# Antibody replacements against an Ignavibacteria sorting-domain protein

The target was a secretion system C-terminal sorting domain-containing protein from unclassified Ignavibacteria, possibly just one domain of it.

Target sequence: MQLPLFYFLSVSSDKLYQNYPNPFNPVTNIVYQIPRTGFVQIRVFDLLGSEVAILVNEFKTEGSYSINFDASNLPSGVYIYSLRVNDFVKNSKMTLLK

The site consisted of a loop running from leucine to glutamate and the neighboring strands, which mixed hydrophobic and charged side chains. The binder was an antibody Fv.

Starting design: VH: EVQLVESGGGLVQPGGSLRLSCAASGFTYPINAMHWVRQAPGKGLEWVAKIHTRVGSTYYADSVKGRFTISADTSKNTAYLQMNSLRAEDTAVYYCSRGSRRVDLGAFAYWGQGTLVTVSS VL: DIQMTQSPSSLSASVGDRVTITCRASQDIDDYLAWYQQKPGKAPKLLIYSADNLQSGVPSRFSGSRSGTDFTLTISSLQPEDFATYYCQQLYDFDAWTFGQGTKVEIK

Modelled complex:
């Protein structure tokens, strides 16, 4: 029985999880997972499609990751957080209620 | 009235360069993103490039990476597209476009009239 | 890149006809889709944003809908000014907003 094989099978797909708490004020947690090493970008956009923050912009090995996002300097509203790694793109919405 | 006006198109030989301008006027809010979209004769629309002026990030279609550079001068409400190493397949009408505060996700509510770039021997 | 497959490439129709045009996305794009109308020699004009929201000033005979990765533009009763080419665009990949190849609506 190979322990590394079972470990890799437990992270089998790219995922971007819904932020928690949501709505949030002004801090929330964003969880994502990647099954292979890649250059990871997590960016935040407003509803006009304008980039307002970059949360991750670096190579990461396969695994699950957690980020605290502090939106103290943003106005209340709906924002989009986007995961890009390799050819995978996934978006989700979060609501800032100050 | 709100308006986008492109300029700088013309005839150029392969390997040449041109610089396009997109002047924005009549908007009551600052430019936060500007795009270039092109259309070859008889063909469909192709997104080319965008600039996000708040964080300064730029993005390009694979077909133009390394050859085209988008920039903006927010004090003049103007975006630019520097096009180098031009090829025949770059022949197109070039439009600039932007979203509206009342249109989600920045879908292109505003377009210029277009400026023609012809690349031929 | 996310590919948008638009069908049909062209169609012929008469004034008063109901016209439908479809786009299929190569992956889930939620409601991140816009529709544009373009007449010869003119810039495109936004018709629909967020899959089913009508842009200000666009006649109510235009509507959009979504089923999974399939998106539909409908013109309930075609008018003479509606003979044009129509494009869909995905806005889900913020690095590469791609268009469908277009649908030309011609007079029969």
């Amino acid at each position: 029985m190979q322990l590394p094989l079972f470990y890799f099978l437990s992270v089998s797909s790219d995922k971007l999880y819904q932020n928690y708490p949501n709505p949030f004020n002004p801090v929330t947690n964003i969880v994502y997972q990647i099954p292979r090493t890649g250059f990871v970008q997590i960016r935040v956009f407003d509803l006009l499609g304008s980039e307002v923050a970059i949360l991750v912009n670096e190579f990461k090995t396969e695994g699950s990751y957690s980020i605290n996002f502090d939106a103290s300097n943003l106005p209340s509203g709906v924002y989009i957080y986007s995961l890009r790694v390799n050819d995978f793109v996934k978006n989700s919405k979060m609501t800032l209620l100050k | 009235e709100v308006q986008l006006v492109e300029s700088g198109g013309g005839l150029v030989q392969p390997g040449g360069s041109l610089r396009l301008s997109c002047a924005a006027s009549g908007f009551t809010y600052p430019i936060n993103a500007m795009h270039w979209v092109r259309q070859a004769p008889g063909k469909g629309l192709e997104w080319v490039a965008k600039i996000h002026t708040r964080v300064g990030s730029t993005y390009y279609a694979d077909s133009v990476k390394g050859r085209f550079t988008i920039s903006a001068d927010t004090s003049k409400n103007t975006a630019y597209l520097q096009m180098n190493s031009l090829r025949a397949e770059d022949t197109a009408v070039y439009y600039c476009s932007r979203g509206s505060r009342r249109v989600d996700l920045g879908a292109f509510a505003y377009w210029g009239q277009g400026t023609l770039v012809t690349v031929s021997s | 890149d996310i590919q948008m497959t638009q069908s049909p490439s062209s169609l012929s129709a008469s004034v008063g006809d109901r016209v439908t045009i479809t786009c299929r996305a190569s992956q889930d794009i939620d409601d991140y889709l816009a529709w544009y109308q373009q007449k010869p020699g003119k810039a495109p004009k936004l018709l629909i944003y967020s899959a089913d929201n009508l842009q200000s000033g666009v006649p109510s005979r235009f509507s959009g809908s979504r089923s999974g990765t399939d998106f539909t533009l409908t013109i309930s009763s075609l008018q003479p000014e509606d003979f044009a080419t129509y494009y869909c665009q995905q806005l889900y990949d913020f690095d590469a907003w791609t268009f469908g190849q277009g649908t030309k609506v011609e007079i029969k």

Numbering is sequential along each chain. Antibody residues are marked VH or VL, and unmarked residues belong to the target. All structures and outcomes here were computed, and none was measured.

In the starting model, CDR-H2 lay against Ser50, Glu51 and Val52, while CDR-H3 made backbone hydrogen bonds with Leu47 and Leu48. CDR-L3 reached across the strands to Phe45, Ile80, Val89 through Asn91, Arg43 and Arg84. Each variant was built on the running best and compared with it.

## 1. VH Leu105Ser

VH Leu105Ser was predicted to strengthen binding, and this variant became the running best. The CDR-H3 leucine had made a backbone hydrogen bond with Leu47, whereas the serine only grazed Leu47 and Leu48. VH Gly106 lost its backbone bond to Leu48, and VL Trp97 came to rest on Gly49. The smaller side chain may have let the target loop settle differently, but the contacts do not clearly explain the gain.

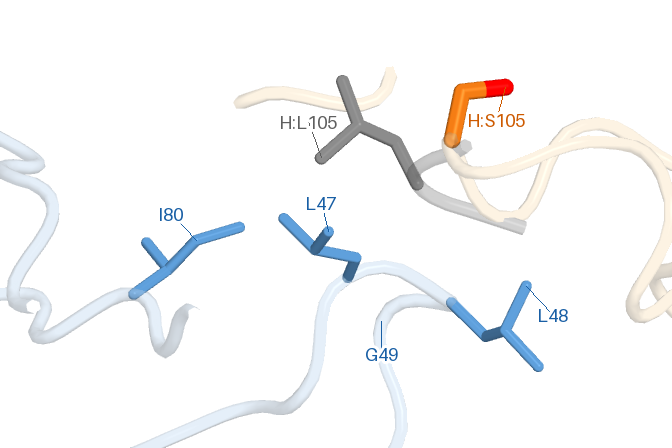
VH Leu105Ser near Leu47, Leu48, Gly49 and Ile80, with the old side chain gray, the new one orange and target residues blue. Here and below, any dashes link polar atoms that lie close in one sampled model; only those that persist from model to model count as bonds in the text.

## 2. VL Tyr92Ile and VL Trp97Asn

Together, VL Tyr92Ile and VL Trp97Asn gave a large predicted loss. The CDR-L3 tyrosine had lain along Val89, Lys90 and Asn91, hydrogen bonding to Asn91 through both backbone and side chain. Isoleucine kept only the Val89 packing and the backbone's bond, while the asparagine lost the tryptophan's contact with Gly49. A new salt bridge from VH Asp104 to Lys93 evidently did not compensate, and either replacement could have done the harm.

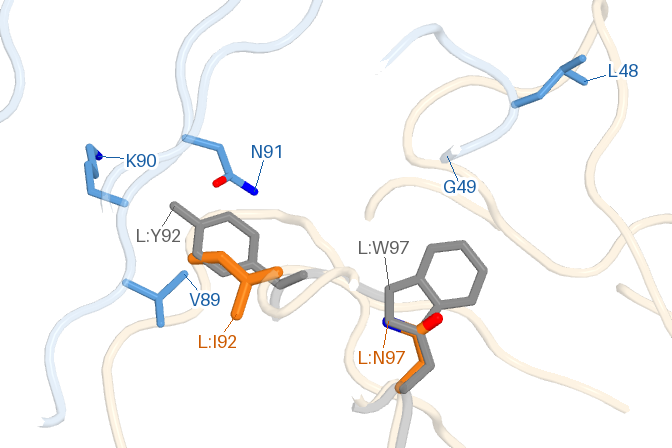
VL Tyr92Ile and VL Trp97Asn with Leu48, Gly49, Val89, Lys90 and Asn91.

## 3. VL Phe94His

VL Phe94His was predicted to weaken binding greatly. The CDR-L3 phenylalanine had covered Phe45, Gly49 and Ile80, but histidine reached only Phe45. A smaller, more polar ring was probably a poor match for this hydrophobic patch.

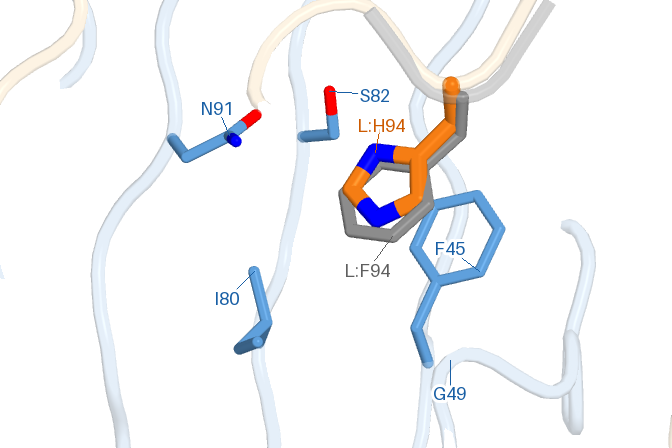
VL Phe94His beside Phe45, Gly49, Ile80, Ser82 and Asn91.

## 4. VH Val55Asn and VL Tyr92Gln

The combination of VH Val55Asn and VL Tyr92Gln was predicted to be strongly deleterious. The CDR-H2 valine had packed against Glu51 and Val52, and the tyrosine against Val89 through Asn91. Both gave way to polar amides, which may have cost nonpolar contact in both chains. The model could not place this variant reliably, so its new contacts were unknown.

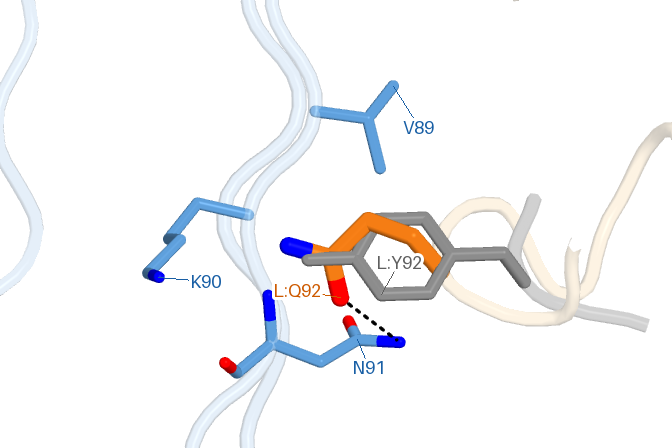
VL Tyr92Gln with Val89, Lys90 and Asn91.

## 5. VH Gly106Tyr and VL Phe94Leu

Pairing VH Gly106Tyr with VL Phe94Leu was predicted to destabilize the complex severely. No dependable pose emerged. The glycine had sat at the edge of Leu47 and Leu48, where a tyrosine might not fit, and leucine removed the ring covering Phe45, Gly49 and Ile80. This variant could not separate the two effects.

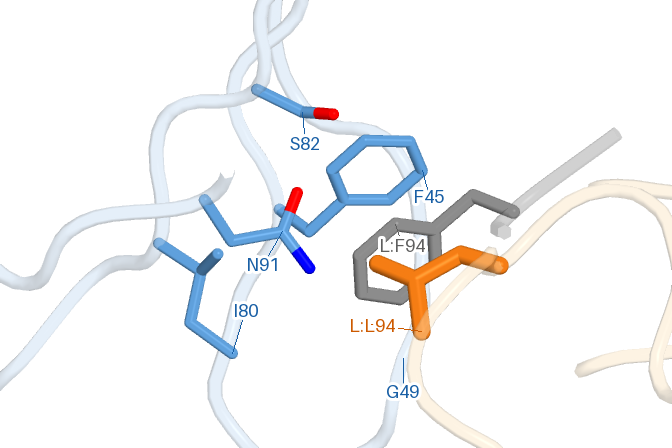
VL Phe94Leu with Phe45, Gly49, Ile80, Ser82 and Asn91.

## 6. VH His52Glu

VH His52Glu was predicted to be neutral, and the running best stayed as it was. Like the CDR-H2 histidine, glutamate packed on Ser50 and Glu51 and hydrogen bonded to the Glu51 backbone. It gave up contact with Phe45 but added a hydrogen bond to Ser50. Nearby, VH Arg54 gained a salt bridge to Asp46 and VH Val55 left Val52, so the changes may simply have balanced.

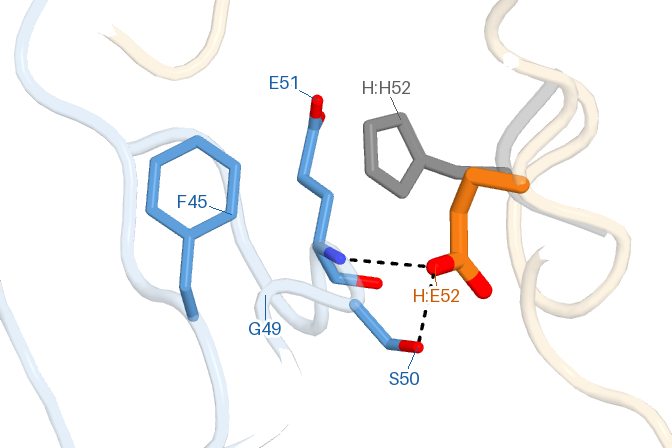
VH His52Glu next to Phe45, Gly49, Ser50 and Glu51.

## 7. VL Tyr92Phe

A predicted loss followed from VL Tyr92Phe. Phenylalanine preserved the packing along Val89, Lys90 and Asn91, and its backbone still bonded to Asn91. What disappeared was the side-chain hydrogen bond to the Asn91 backbone. Since the two residues differ only by a hydroxyl, that bond probably contributed something beyond the ring's packing.

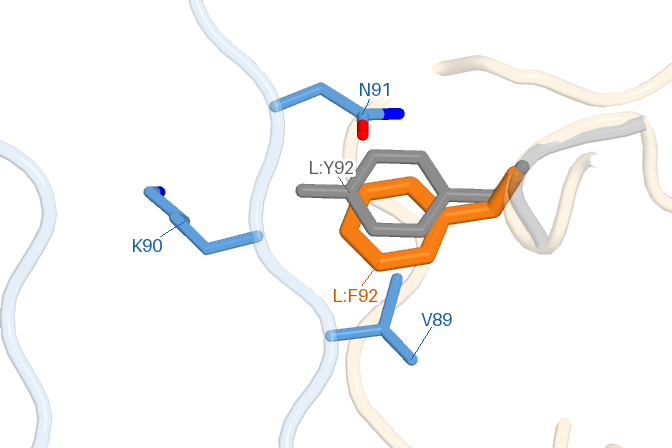
VL Tyr92Phe alongside Val89, Lys90 and Asn91.

## 8. VL Phe94Leu

On its own, VL Phe94Leu was predicted to weaken binding sharply. Like histidine, leucine kept Phe45 but lost Gly49 and Ile80, and the neighboring VL Asp95 stopped packing on Arg84. Hydrophobicity alone therefore seemed insufficient, and the patch probably needed the breadth of a phenyl ring. This replacement could have accounted for the loss in variant 5.

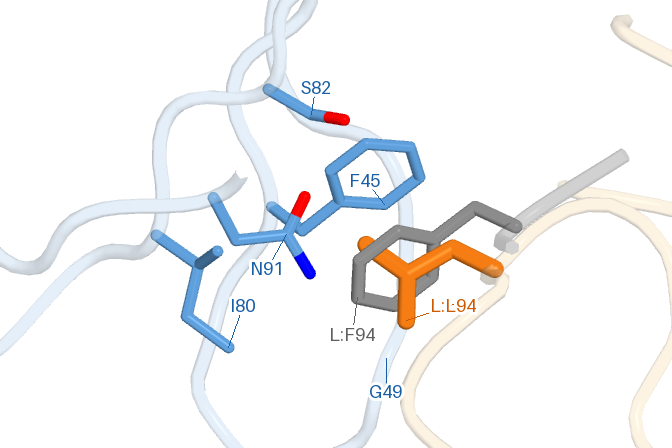
VL Phe94Leu against Phe45, Gly49, Ile80, Ser82 and Asn91.

## 9. VL Asp93Tyr

VL Asp93Tyr was predicted to be highly deleterious. The CDR-L3 aspartate had formed a salt bridge with Arg84, which a neutral tyrosine cannot make. Lost charge pairing or added bulk may have been responsible, but the variant's pose was too uncertain to tell.

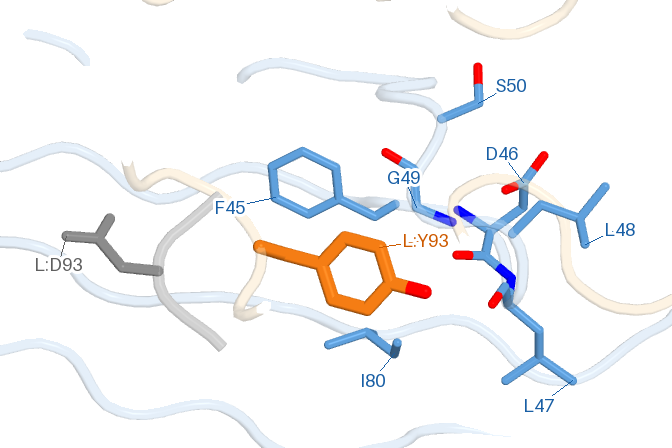
VL Asp93Tyr, laid onto the earlier design's pose, with Phe45, Asp46 through Ser50, and Ile80.

## 10. VH His52Ser

VH His52Ser was predicted to stabilize the complex and was carried forward in the running best. Serine lost the histidine's contact with Phe45 but kept the packing on Ser50 and Glu51 and the bond to the Glu51 backbone. Around it, VH Ala33 packed on Ser50, VH Lys50 bonded to the Gly49 backbone, and VH Gly106 made a backbone bond with Leu47. A small polar side chain may have let VH close on the target loop in a way that the larger histidine and glutamate did not.

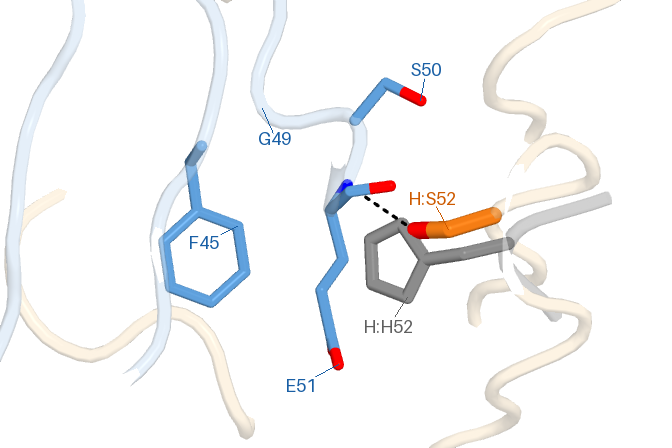
VH His52Ser beside Phe45, Gly49, Ser50 and Glu51.

## 11. VH Ala33Thr and VL Asp95Trp

VH Ala33Thr with VL Asp95Trp produced a predicted gain, and both entered the running best. The CDR-H1 alanine had packed on Ser50, whereas threonine only brushed Gly49 and Ser50. In CDR-L3, the aspartate's salt bridges to Arg43 and Arg84 gave way to tryptophan packing across Gln41, Arg43, Ser82 and Arg84. VL Phe94 also reached Asn91, and VH Arg54 left Val52 for Asp46 and Ser50, while VH Asn32 lost Ser50. An indole can lie favorably against arginine side chains, which offers a plausible explanation, but neither replacement was tested alone.

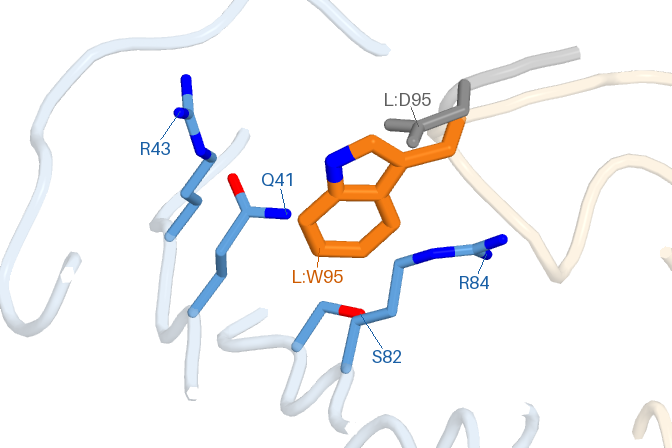
VL Asp95Trp with Gln41, Arg43, Ser82 and Arg84.

## 12. VH Ser52Lys and VL Tyr92Arg

Introducing VH Ser52Lys and VL Tyr92Arg was predicted to destabilize the complex greatly. The model found no convincing placement. Lysine may have crowded the spot where serine had bonded to the Glu51 backbone, while arginine removed the ring from Val89 through Asn91 and could have brought positive charge near Lys90.

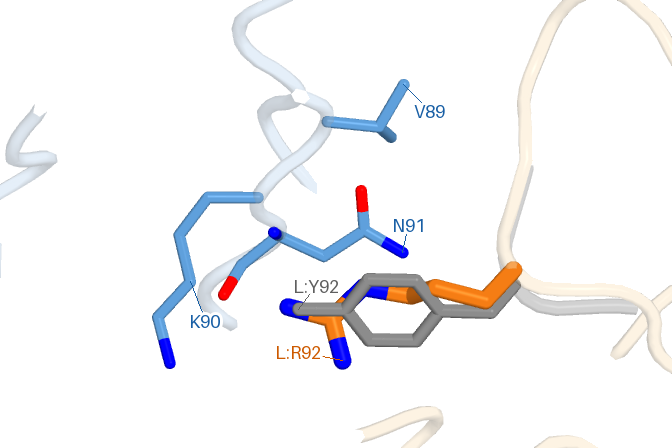
VL Tyr92Arg, laid onto the earlier design's pose, with Val89, Lys90 and Asn91.

## 13. VH Ser57Asp

VH Ser57Asp brought a large predicted loss. The CDR-H2 serine had hydrogen bonded to both Arg43 and Glu51. Aspartate made neither bond and sat against Glu51, placing like charges together, while VH Arg54 lost its links to Asp46 and Ser50. Repulsion was the likely cause, since a neutral hydroxyl can serve both partners and a carboxylate suits only the arginine.

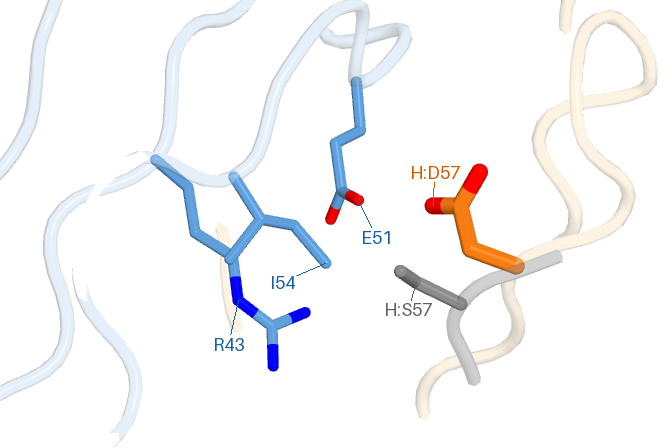
VH Ser57Asp near Arg43, Glu51 and Ile54.

## 14. VH Ser105Asn and VL Asp93Glu

VH Ser105Asn combined with VL Asp93Glu was predicted to weaken binding. The asparagine made a backbone bond with Leu47, which serine had only grazed, and glutamate preserved the salt bridge to Arg84. However, VH Asp104 came off Leu47 and VL Trp95 lost Gln41 and Ser82. The longer acid may have shifted CDR-L3, though the asparagine could equally have been responsible.

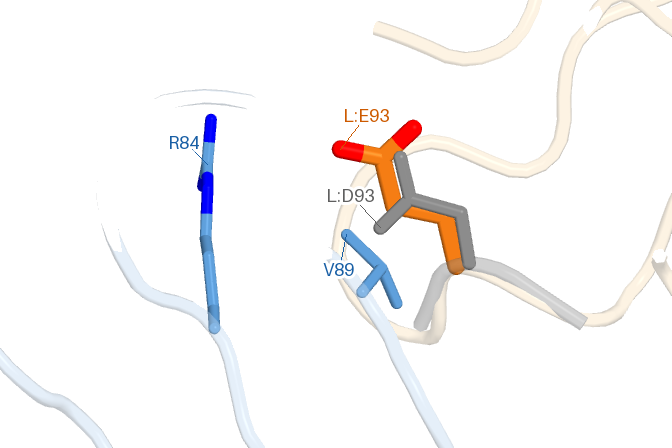
VL Asp93Glu with Arg84 and Val89.

## 15. VH Arg54Glu

VH Arg54Glu left predicted binding essentially unchanged and was not kept. The CDR-H2 arginine had formed a salt bridge with Asp46 and a hydrogen bond with Ser50, whereas glutamate made only glancing contact with Glu51 and Val52. Tolerance of a charge reversal suggested that those bonds added little, perhaps because they were exposed to solvent.

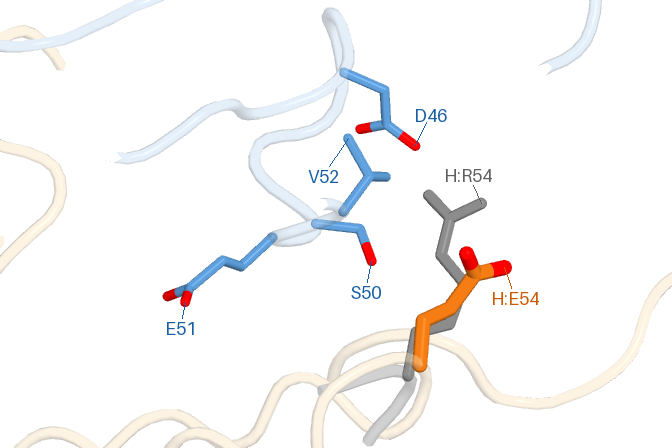
VH Arg54Glu near Asp46, Ser50, Glu51 and Val52.

## 16. VH Lys50His and VL Tyr92Gln

The variant carrying VH Lys50His and VL Tyr92Gln was predicted to be markedly deleterious. In CDR-H2, histidine retained the lysine's bond to the Gly49 backbone. Glutamine packed on Val89 and Lys90 and hydrogen bonded to the Val89 backbone and to Asn91, but lost the tyrosine's packing on Asn91 and its bond to that residue's backbone. VL Tyr32 also left Ile80. New polar contacts may not have made up for the ring, although an effect of the histidine could not be excluded.

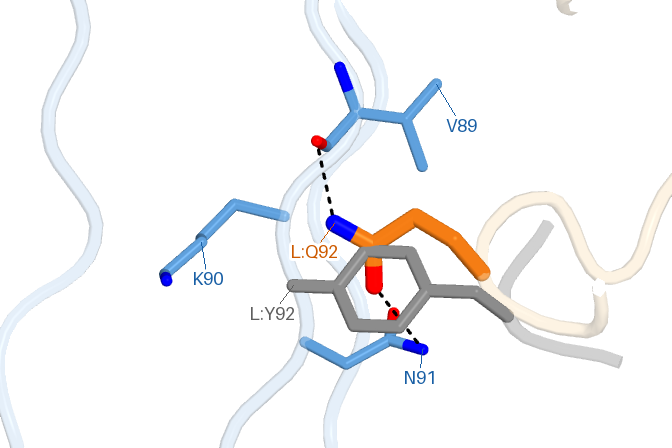
VL Tyr92Gln alongside Val89, Lys90 and Asn91.

## 17. VH Thr33Tyr and VL Phe94Leu

With VH Thr33Tyr and VL Phe94Leu, binding was predicted to weaken greatly. The tyrosine packed on Leu48 and Ser50, engaging the loop more than threonine had. Leucine again held only Phe45, giving up Gly49, Ile80 and Asn91, and VL Trp95 lost Gln41. Given variant 8, the leucine was the likelier cause, leaving the tyrosine's own effect unknown.

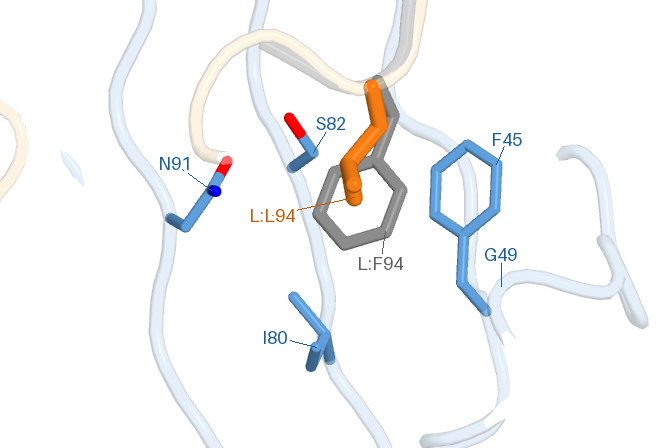
VL Phe94Leu near Phe45, Gly49, Ile80, Ser82 and Asn91.

## 18. VL Tyr92Arg

VL Tyr92Arg alone gave a large predicted loss. The pose was unreliable, but a flexible, charged side chain probably could not reproduce the tyrosine's packing and hydrogen bonding along Val89 through Asn91. This replacement would have been enough to explain variant 12, so the effect of VH Ser52Lys remained unresolved.

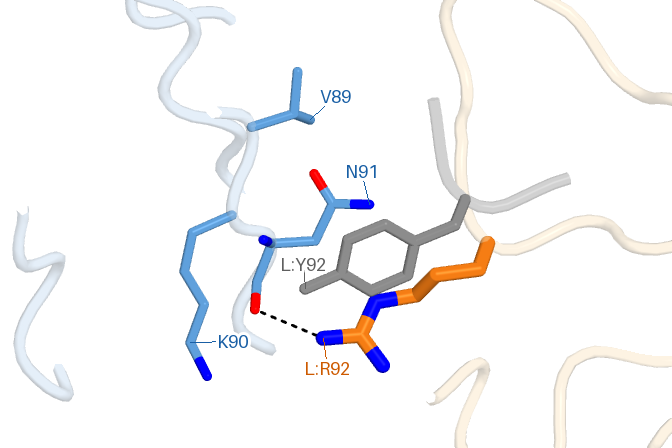
VL Tyr92Arg with Val89, Lys90 and Asn91.

## What the target wants from a binder

The best design overall was variant 11, carrying VH Ala33Thr, VH His52Ser, VH Leu105Ser and VL Asp95Trp. It was predicted to bind far more strongly than the starting design, with a confidently modelled interface.

Final design: VH: EVQLVESGGGLVQPGGSLRLSCAASGFTYPINTMHWVRQAPGKGLEWVAKISTRVGSTYYADSVKGRFTISADTSKNTAYLQMNSLRAEDTAVYYCSRGSRRVDSGAFAYWGQGTLVTVSS VL: DIQMTQSPSSLSASVGDRVTITCRASQDIDDYLAWYQQKPGKAPKLLIYSADNLQSGVPSRFSGSRSGTDFTLTISSLQPEDFATYYCQQLYDFWAWTFGQGTKVEIK

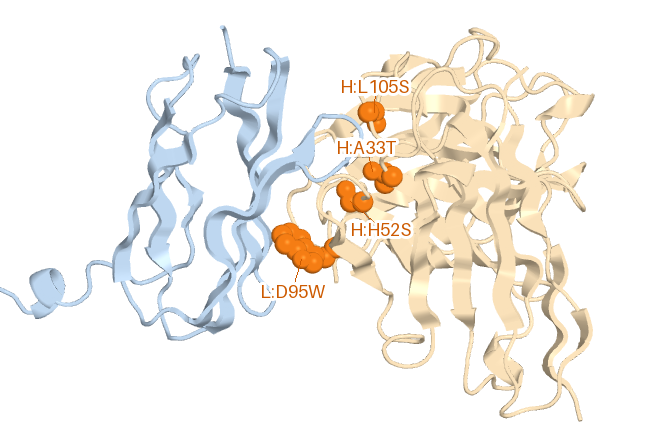
The final complex, with the target pale blue, the binder pale orange and side chains that differ from the start as orange spheres.

The predictions favored an aromatic-rich CDR-L3 across the target's strands. VL Tyr92 appeared to need both ring and hydroxyl along Val89 through Asn91, and VL Phe94 its phenyl ring over Phe45, Gly49 and Ile80. VL Asp93 supplied an acid for Arg84. VL Trp95 covered Arg43, Arg84 and their neighbors, although its predicted benefit was seen only together with VH Thr33.

Around the target loop, the predictions favored small polar side chains: VH Ser52 at the Glu51 backbone, VH Ser57 between Arg43 and Glu51, and VH Ser105 beside Leu47 and Leu48. VH Arg54 appeared dispensable despite its salt bridge. The changes predicted to be most worth avoiding were giving up VL Tyr92 or VL Phe94, exchanging VL Asp93 for a bulky neutral residue, and placing an acid against Glu51 in place of VH Ser57.